# Fitting an antibody Fv to the helix and strands of LSm5

An exposed leucine on a β-strand marked the middle of this site on LSm5, a U6 snRNA-associated Sm-like protein. The antibody's heavy chain (HC) gathered around it, while the light chain (LC) lay against a nearby helix. All structures and changes in binding described here were predicted by computation, and none was measured.

Target: MSSTILPLELIDRCIGSRIWVIMKTGREFTGKLLGFDDYVNMVLEDVTEFETTAEGQKVTNLKQTLLNGNQICMLVPGGNGPDP

Starting Fv: VH: EVQLVQSGAEVKKPGESLKISCKGSGYISTLVYFGWVRQMPGKGLEWMGYIFLYLLVTRYSEKFKVQVTISADKSISTAYLQWSSLKASDTAMYYCARADPPTDAGKALDVWGQGTLVTVSS VL: DIVMTQTPLSLSVTPGQPASISCRSSQSLILFFITNALHWYLQKPGQSPQLLIYEASNRFSGVPDRFSGSGSGTDFTLKISRVEAEDVGVYYCMQVYGIPHTFGQGTKVEIK

Backbone model:
Amino acid sequence: MSSTILPLELIDRCIGSRIWVIMKTGREFTGKLLGFDDYVNMVLEDVTEFETTAEGQKVTNLKQTLLNGNQICMLVPGGNGPDP
Amino acid sequence: EVQLVQSGAEVKKPGESLKISCKGSGYISTLVYFGWVRQMPGKGLEWMGYIFLYLLVTRYSEKFKVQVTISADKSISTAYLQWSSLKASDTAMYYCARADPPTDAGKALDVWGQGTLVTVSS
Amino acid sequence: DIVMTQTPLSLSVTPGQPASISCRSSQSLILFFITNALHWYLQKPGQSPQLLIYEASNRFSGVPDRFSGSGSGTDFTLKISRVEAEDVGVYYCMQVYGIPHTFGQGTKVEIK
């Protein structure tokens, strides 16, 4: 599959840390990155999903989720949310 | 209690192939990393690479990438380290170790196998 | 590669006295503002390594409280407040910030 490249190395640094993921659909996720593959499919745990709806923001907690790499728009390392 | 049990010591000649194993006993989720660490006689520890069991994704130290293959069989919680052609310089102790990112220790190697001594002599 | 440098490489300690081991990295190991990707291990004679301290300062389960870690960025210290006979072995720091992960050279601790 794909060879080792610098972008994948940067994501590797996030393993074991919380990240914030923004999907092409506009859904957002925060969680601990457990691992990923060369296609940036990612396994997260302790996940909070944020969905903007007509009635406002819907928040859902998930134990674990797999995010499809082709649906990811942006990754934000340190996505524990804003610090106080 | 989680333990990593490695295959037994090997005595080989240069040019021979070898595949050593590291099996997790007790309950091990597939969301773990198996790392391989080399210790040459009288020397320190060298990280060789890891495999993420769930996705079977490997990462290697460039020093070892051409020399070994890391693989796993997640159905039996077992990681492997393999040489296609051993050299005398491969004589060393080889440890496997687990990282369990769901835990607070994250990427730290919190469980270690007993080691597999590989002796390659001409 | 990130180079990890330990000092001293050998340390002889009278039982009950403190010991201190330094680990310096060739670049900062800080992940995402505050987390240091630096761990400490002990390899007792004839044994596999064991985890002592993770993320610079957190004591792993079952590790006696005489062990403590400190430091951030590039400079890290492992301290043993009162060295005991069972503390003999080689201590390694390890960075997991970048690939390849790398260990320091090790610090051999002996009882005098």

Numbering is sequential along each chain, and residues without an HC or LC label belong to the target. Each mutant was compared with the parent sequence, meaning the best design at that point.

## The heavy-chain loops around Leu34

The first mutant combined HC Phe52 to Val with HC Pro102 to Lys. The phenylalanine had covered Leu34 and Gly35, while the proline touched Leu34 and Glu45 and hydrogen-bonded to Lys32 through its backbone. Introducing the pair was predicted to lower binding sharply. No reliable bound structure emerged, so neither swap could be singled out.

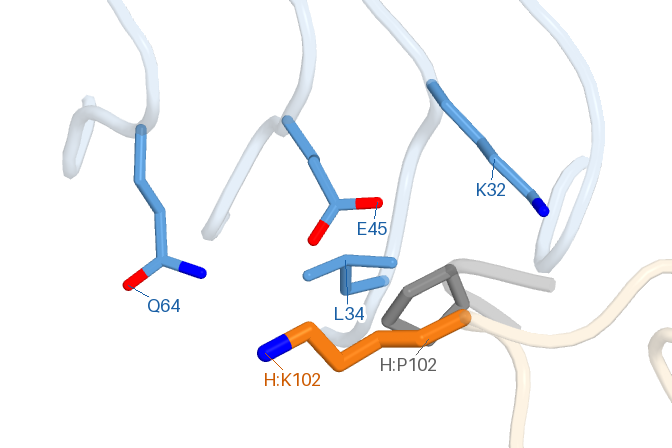
HC Pro102 to Lys, with the old side chain gray, the new one orange, and target Lys32, Leu34, Glu45 and Gln64 blue. These views use one predicted model apiece and draw its polar contacts as dashes; only those that persist from model to model count as bonds in the text.

Next came HC Pro101 to Val with HC Lys107 to Glu. That proline had rested on Leu34, its backbone bonded to Lys32; the lysine lay against Ile15 and bonded to the Asp12 backbone. With both swaps, computed binding came out far weaker. The pose was uncertain, though a loosened loop or repulsion from Asp12 could have contributed.

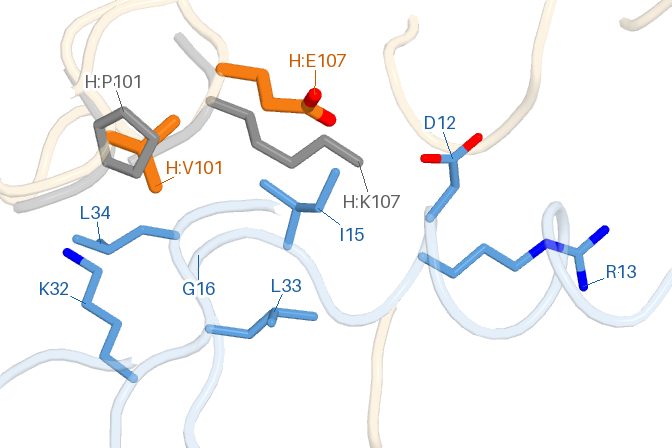
HC Pro101 to Val and HC Lys107 to Glu, near Asp12, Ile15, Lys32 and Leu34.

HC Pro101 to Trp replaced the same proline, beside Lys32 and Leu34, on its own. It likely made the Fv a much looser binder, going by the prediction. Again the Fv could not be placed reliably. Proline restricts backbone motion, so it may have held CDR-H3 in a shape that tryptophan could not.

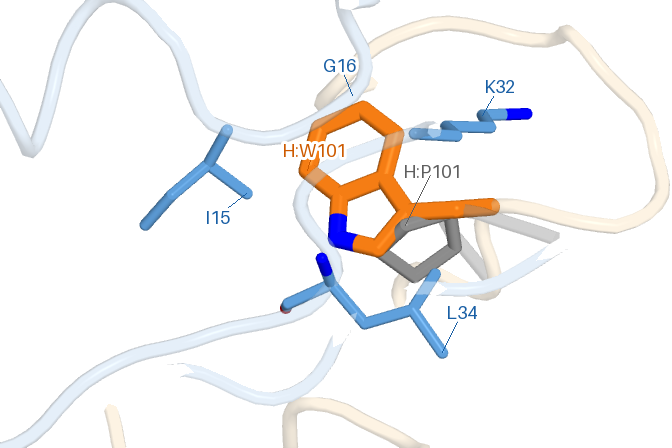
HC Pro101 to Trp, with Ile15, Gly16, Lys32 and Leu34.

HC Pro102 to Ser removed the neighboring ring from Leu34 and Glu45. This swap was predicted to raise binding greatly, and the mutant became the parent sequence. Serine gave up that packing but kept the backbone bond to Lys32, and LC Tyr97 gained a hydrogen bond to Arg13. A small, less constrained residue probably let the loop settle better.

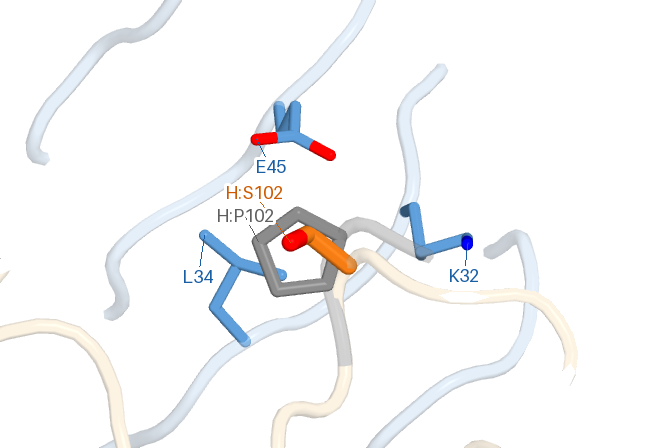
HC Pro102 to Ser, beside Lys32, Leu34 and Glu45.

HC Ser102 to Asn enlarged a residue whose only contact had been that bond to Lys32. With asparagine, modelled binding came out weaker than for the parent sequence. The side chain reached Leu34 and Glu45, but the backbone bond disappeared, suggesting that the added bulk displaced the loop.

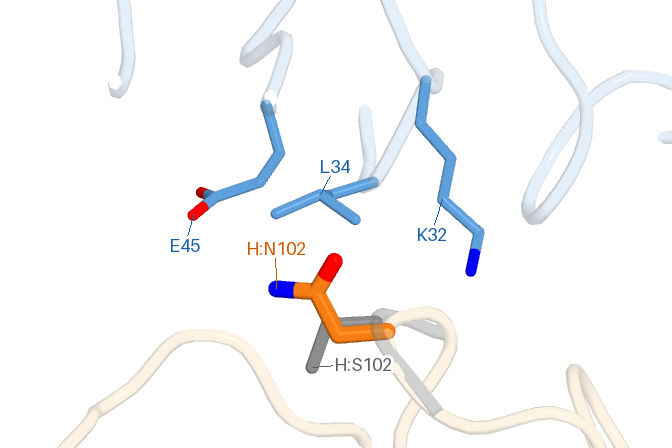
HC Ser102 to Asn, beside Lys32, Leu34 and Glu45.

## CDR-H3 and the target helix

HC Lys107 to Trp replaced a side chain that touched Ile15 and now held Asp12 by both a salt bridge and a bond to its backbone. The swap made for a much looser binder in the prediction. Tryptophan kept only the Ile15 contact, although the backbones of HC Thr103 and LC Tyr97 gained bonds to Lys32 and Arg13, respectively. The indole may have been too bulky, with nothing making up for the lost hold on Asp12.

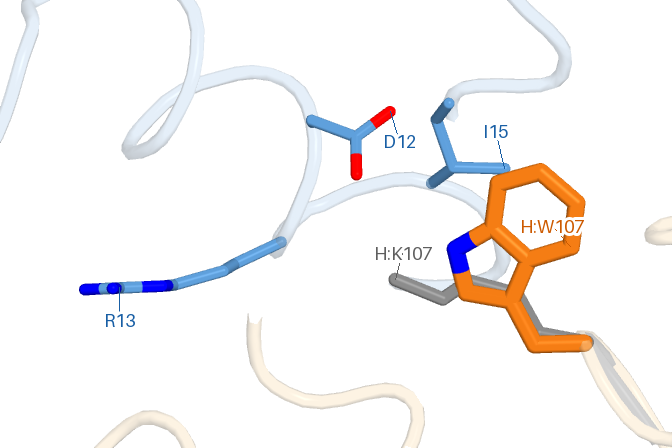
HC Lys107 to Trp, near Asp12, Arg13 and Ile15.

LC Tyr97 to Phe removed the hydroxyl from a residue that both leaned on Arg13 and hydrogen-bonded to it. Introducing it was predicted to leave binding intact, and the parent sequence kept tyrosine. Phenylalanine still lay against Arg13, so the hydrogen bond apparently added little.

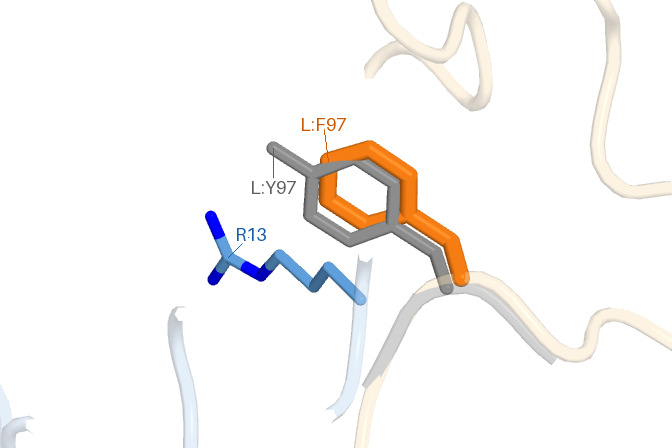
LC Tyr97 to Phe, beside Arg13.

HC Ser102 to Trp put a large ring where serine had simply bonded to Lys32 through its backbone. Computed binding came out far weaker. Yet the bond survived, tryptophan touched Lys32, Glu45 and Asp46, and HC Thr103 gained a backbone bond to Lys32. Shielding those charged groups from water may have cost more than the packing returned.

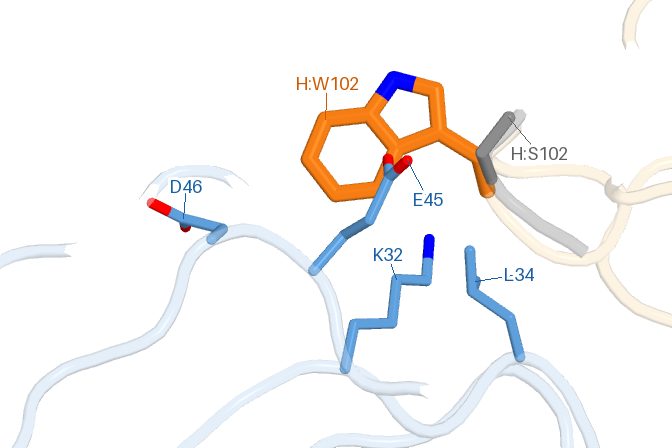
HC Ser102 to Trp, among Lys32, Leu34, Glu45 and Asp46.

## The light chain at Ser17 and Arg13

LC Phe33 to Asp changed a CDR-L1 residue with no lasting target contact. The prediction favored a tighter binder, and this mutant became the parent sequence. Aspartate formed a hydrogen bond with Ser17, probably turning an idle hydrophobic position into a useful polar one.

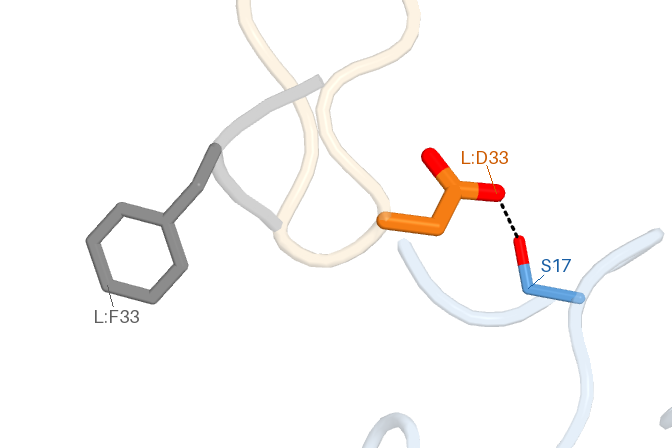
LC Phe33 to Asp near Ser17, with the old binder laid onto the new pose.

LC Asp33 to Tyr then exchanged that partner of Ser17 for an aromatic ring bearing a hydroxyl. Introducing it was predicted to lower binding. Tyrosine found no consistent contact, suggesting that Ser17 needed an acceptor on a short side chain.

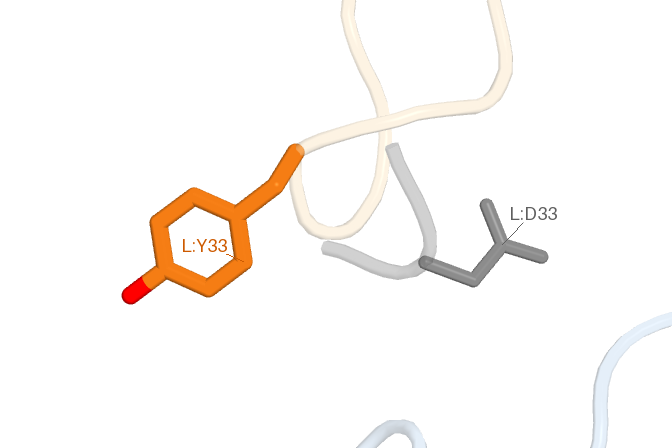
LC Asp33 to Tyr, with the old binder superimposed on the new pose.

LC Phe32 to Tyr added a hydroxyl to the ring resting on Cys14 and Pro77. Modelled binding came out about equal, and the swap was not kept. Tyrosine held both contacts and also reached Leu10, so either ring seemed to suit this largely nonpolar patch.

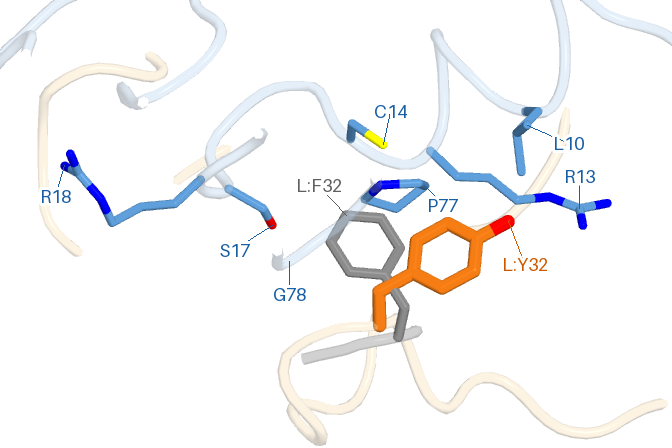
LC Phe32 to Tyr, with target residues including Leu10, Cys14 and Pro77.

LC Tyr97 to Phe was then repeated in the newer parent sequence, where tyrosine still touched and bonded to Arg13. The Fv was predicted to be neither tighter nor looser, and tyrosine stayed. Only the packing remained, again suggesting a dispensable hydroxyl.

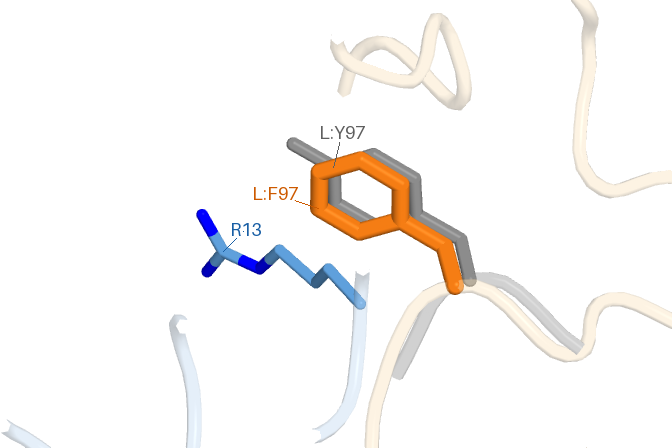
LC Tyr97 to Phe, shown with Arg13.

## CDR-H2 and CDR-H3 across the strands

HC Val57 to Ser came together with HC Lys107 to Leu. Valine had touched Asp37, while lysine engaged Asp12 and Ile15. Introducing both was predicted to raise binding, and both entered the parent sequence. Serine stayed against Asp37 and added a hydrogen bond to the Phe36 backbone; leucine kept only Ile15.

Their neighbors shifted too. HC Arg59 moved its salt bridge from Asp38 to Asp12, HC Tyr50 lost its bond to Asp12, and HC Phe52 and HC Leu55 gained contacts with Val43 and Asp37, respectively. The arginine may have taken over the lysine's role, but neither swap could be credited alone.

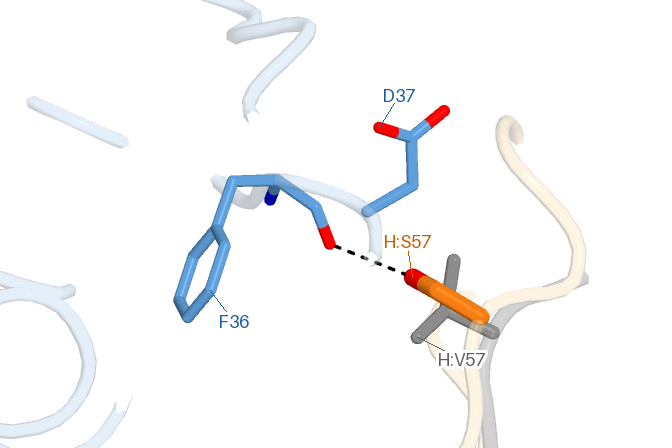
HC Val57 to Ser, beside Phe36 and Asp37.

HC Thr103 to Ser trimmed a methyl group from a residue whose backbone bonded to Lys32. Computed binding came out about equal, so threonine was retained. Serine only grazed Lys32, implying that this particular bond mattered little.

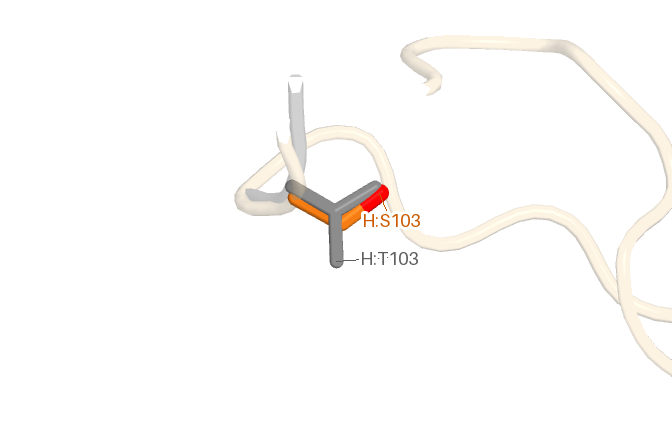
A close view of HC Thr103 to Ser.

HC Arg59 to Tyr was paired with HC Ser102 to Lys. Arginine had bridged to Asp12, and serine by now bonded to Glu45 as well as Lys32. The pair gave a much looser binder in the prediction. Tyrosine lay against Phe36 and bonded to its backbone, while lysine kept the Lys32 bond and touched Leu34 and Glu45 without forming a salt bridge. Releasing Asp12, crowding CDR-H3, or both could have been responsible.

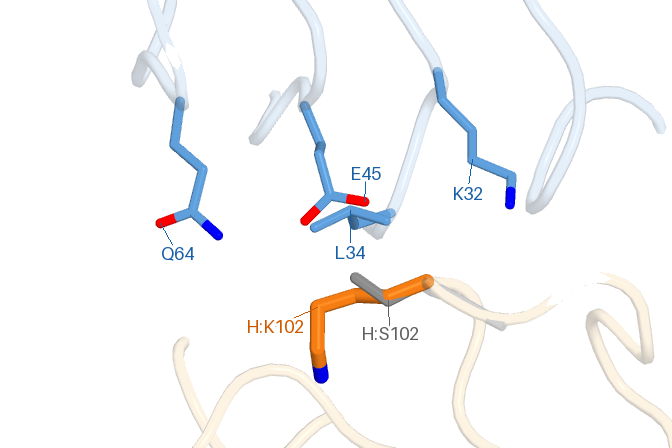
HC Ser102 to Lys, with Lys32, Leu34, Glu45 and Gln64.

HC Phe52 to Val with HC Thr103 to Gln replaced the ring over Leu34, Gly35 and Val43, along with a backbone partner of Lys32. Introducing them was predicted to lower binding steeply. Valine made no stable contact and glutamine scarcely reached Lys32. HC Leu55 slid from Asp37 and Val43 to Gly35, and HC Pro101 picked up Ile15. Lost aromatic packing was a plausible cause, though the valine was never tested alone.

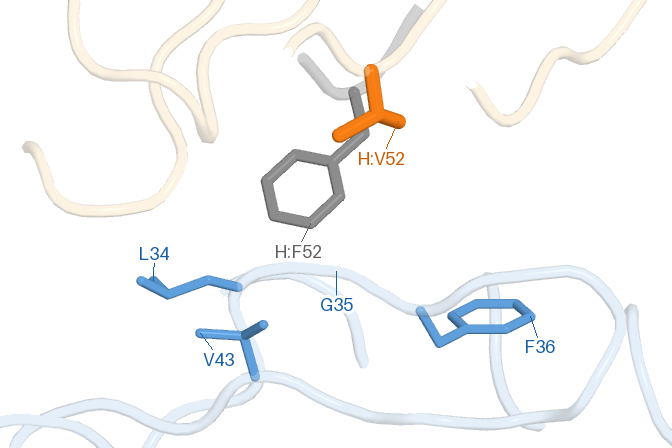
HC Phe52 to Val, facing Leu34, Gly35, Phe36 and Val43.

HC Leu107 to Phe and LC Asp33 to Gln altered the partners of Ile15 and Ser17. Modelled binding came out weaker than for the parent sequence. Phenylalanine still touched Ile15, but glutamine lost Ser17. Elsewhere, HC Phe52 left Val43, LC Phe32 traded Leu10 for Ser17, and HC Arg59 added contacts with Asp12 and Asp38. Either the missing hydrogen bond or the larger ring might have explained the drop.

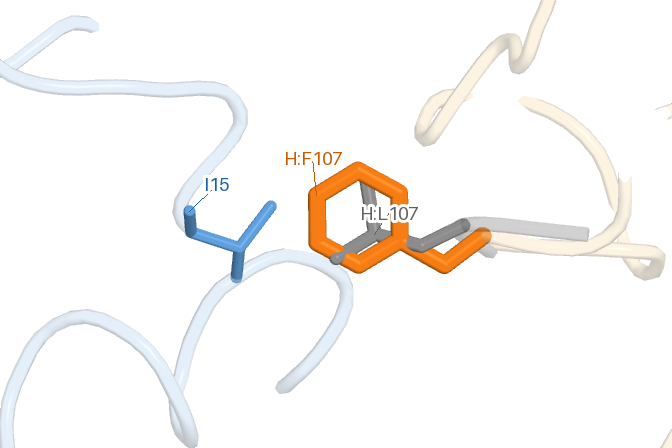
HC Leu107 to Phe, beside Ile15.

HC Phe52 to Trp with HC Tyr54 to Thr changed two rings that touched Val43, the first also covering Leu34 and Gly35. The predicted result was a looser binder. Tryptophan kept those contacts and added Phe36, but threonine hardly reached Val43. HC Leu55 moved from Phe36 and Val43 to Asn41, and HC Arg59 regained Asp38. Thinner coverage of Val43, from either swap, may have outweighed the gains.

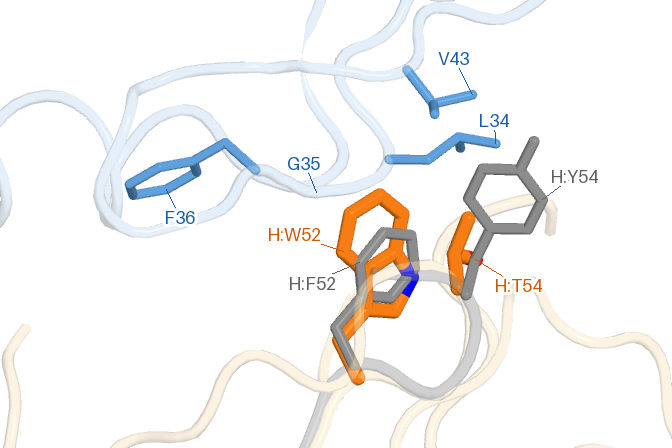
HC Phe52 to Trp and HC Tyr54 to Thr, with Leu34, Gly35, Phe36 and Val43.

## The whole interface

The best design carried HC Val57 to Ser, HC Pro102 to Ser, HC Lys107 to Leu and LC Phe33 to Asp. It was predicted to bind far better than the starting Fv, with a confidently modelled interface.

Best Fv: VH: EVQLVQSGAEVKKPGESLKISCKGSGYISTLVYFGWVRQMPGKGLEWMGYIFLYLLSTRYSEKFKVQVTISADKSISTAYLQWSSLKASDTAMYYCARADPSTDAGLALDVWGQGTLVTVSS VL: DIVMTQTPLSLSVTPGQPASISCRSSQSLILFDITNALHWYLQKPGQSPQLLIYEASNRFSGVPDRFSGSGSGTDFTLKISRVEAEDVGVYYCMQVYGIPHTFGQGTKVEIK

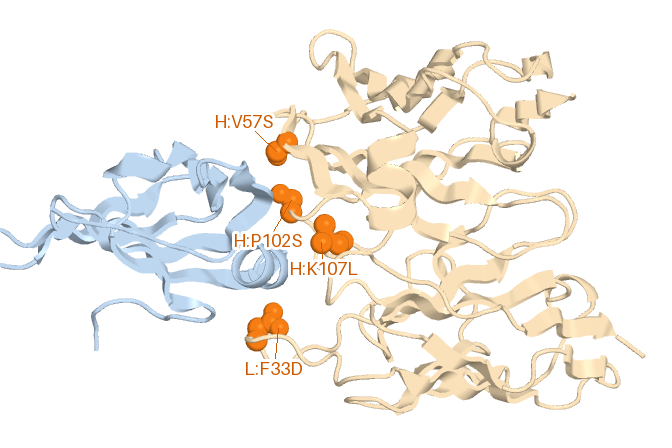
The final complex, with the target pale blue, the binder pale orange and the side chains that differ from the start as orange spheres.

The predictions favored hydrophobic cover over Leu34, Gly35 and Val43, supplied by aromatic HC Phe52 and HC Tyr54 together with HC Leu31, HC Leu55 and rigid HC Pro101. Beside Lys32 and Glu45 they favored a small polar residue, HC Ser102, which gave the clearest gain. Around the helix, the preferred design had HC Leu107 and HC Tyr33 on Ile15, positively charged HC Arg59 at Asp12, and Phe or Tyr at LC positions 32 and 97. Short polar side chains completed the rim: LC Asp33 for Ser17 and, tested only in a pair, HC Ser57 for the Phe36 backbone.

The predictions disfavored larger residues at HC position 102, tryptophan at HC positions 101 and 107, and aromatics at LC position 33. Pairs that removed a ring at HC position 52 or 54 also fared poorly. Extra contacts were no guarantee of better predicted binding, especially where they came from adding bulk to CDR-H3.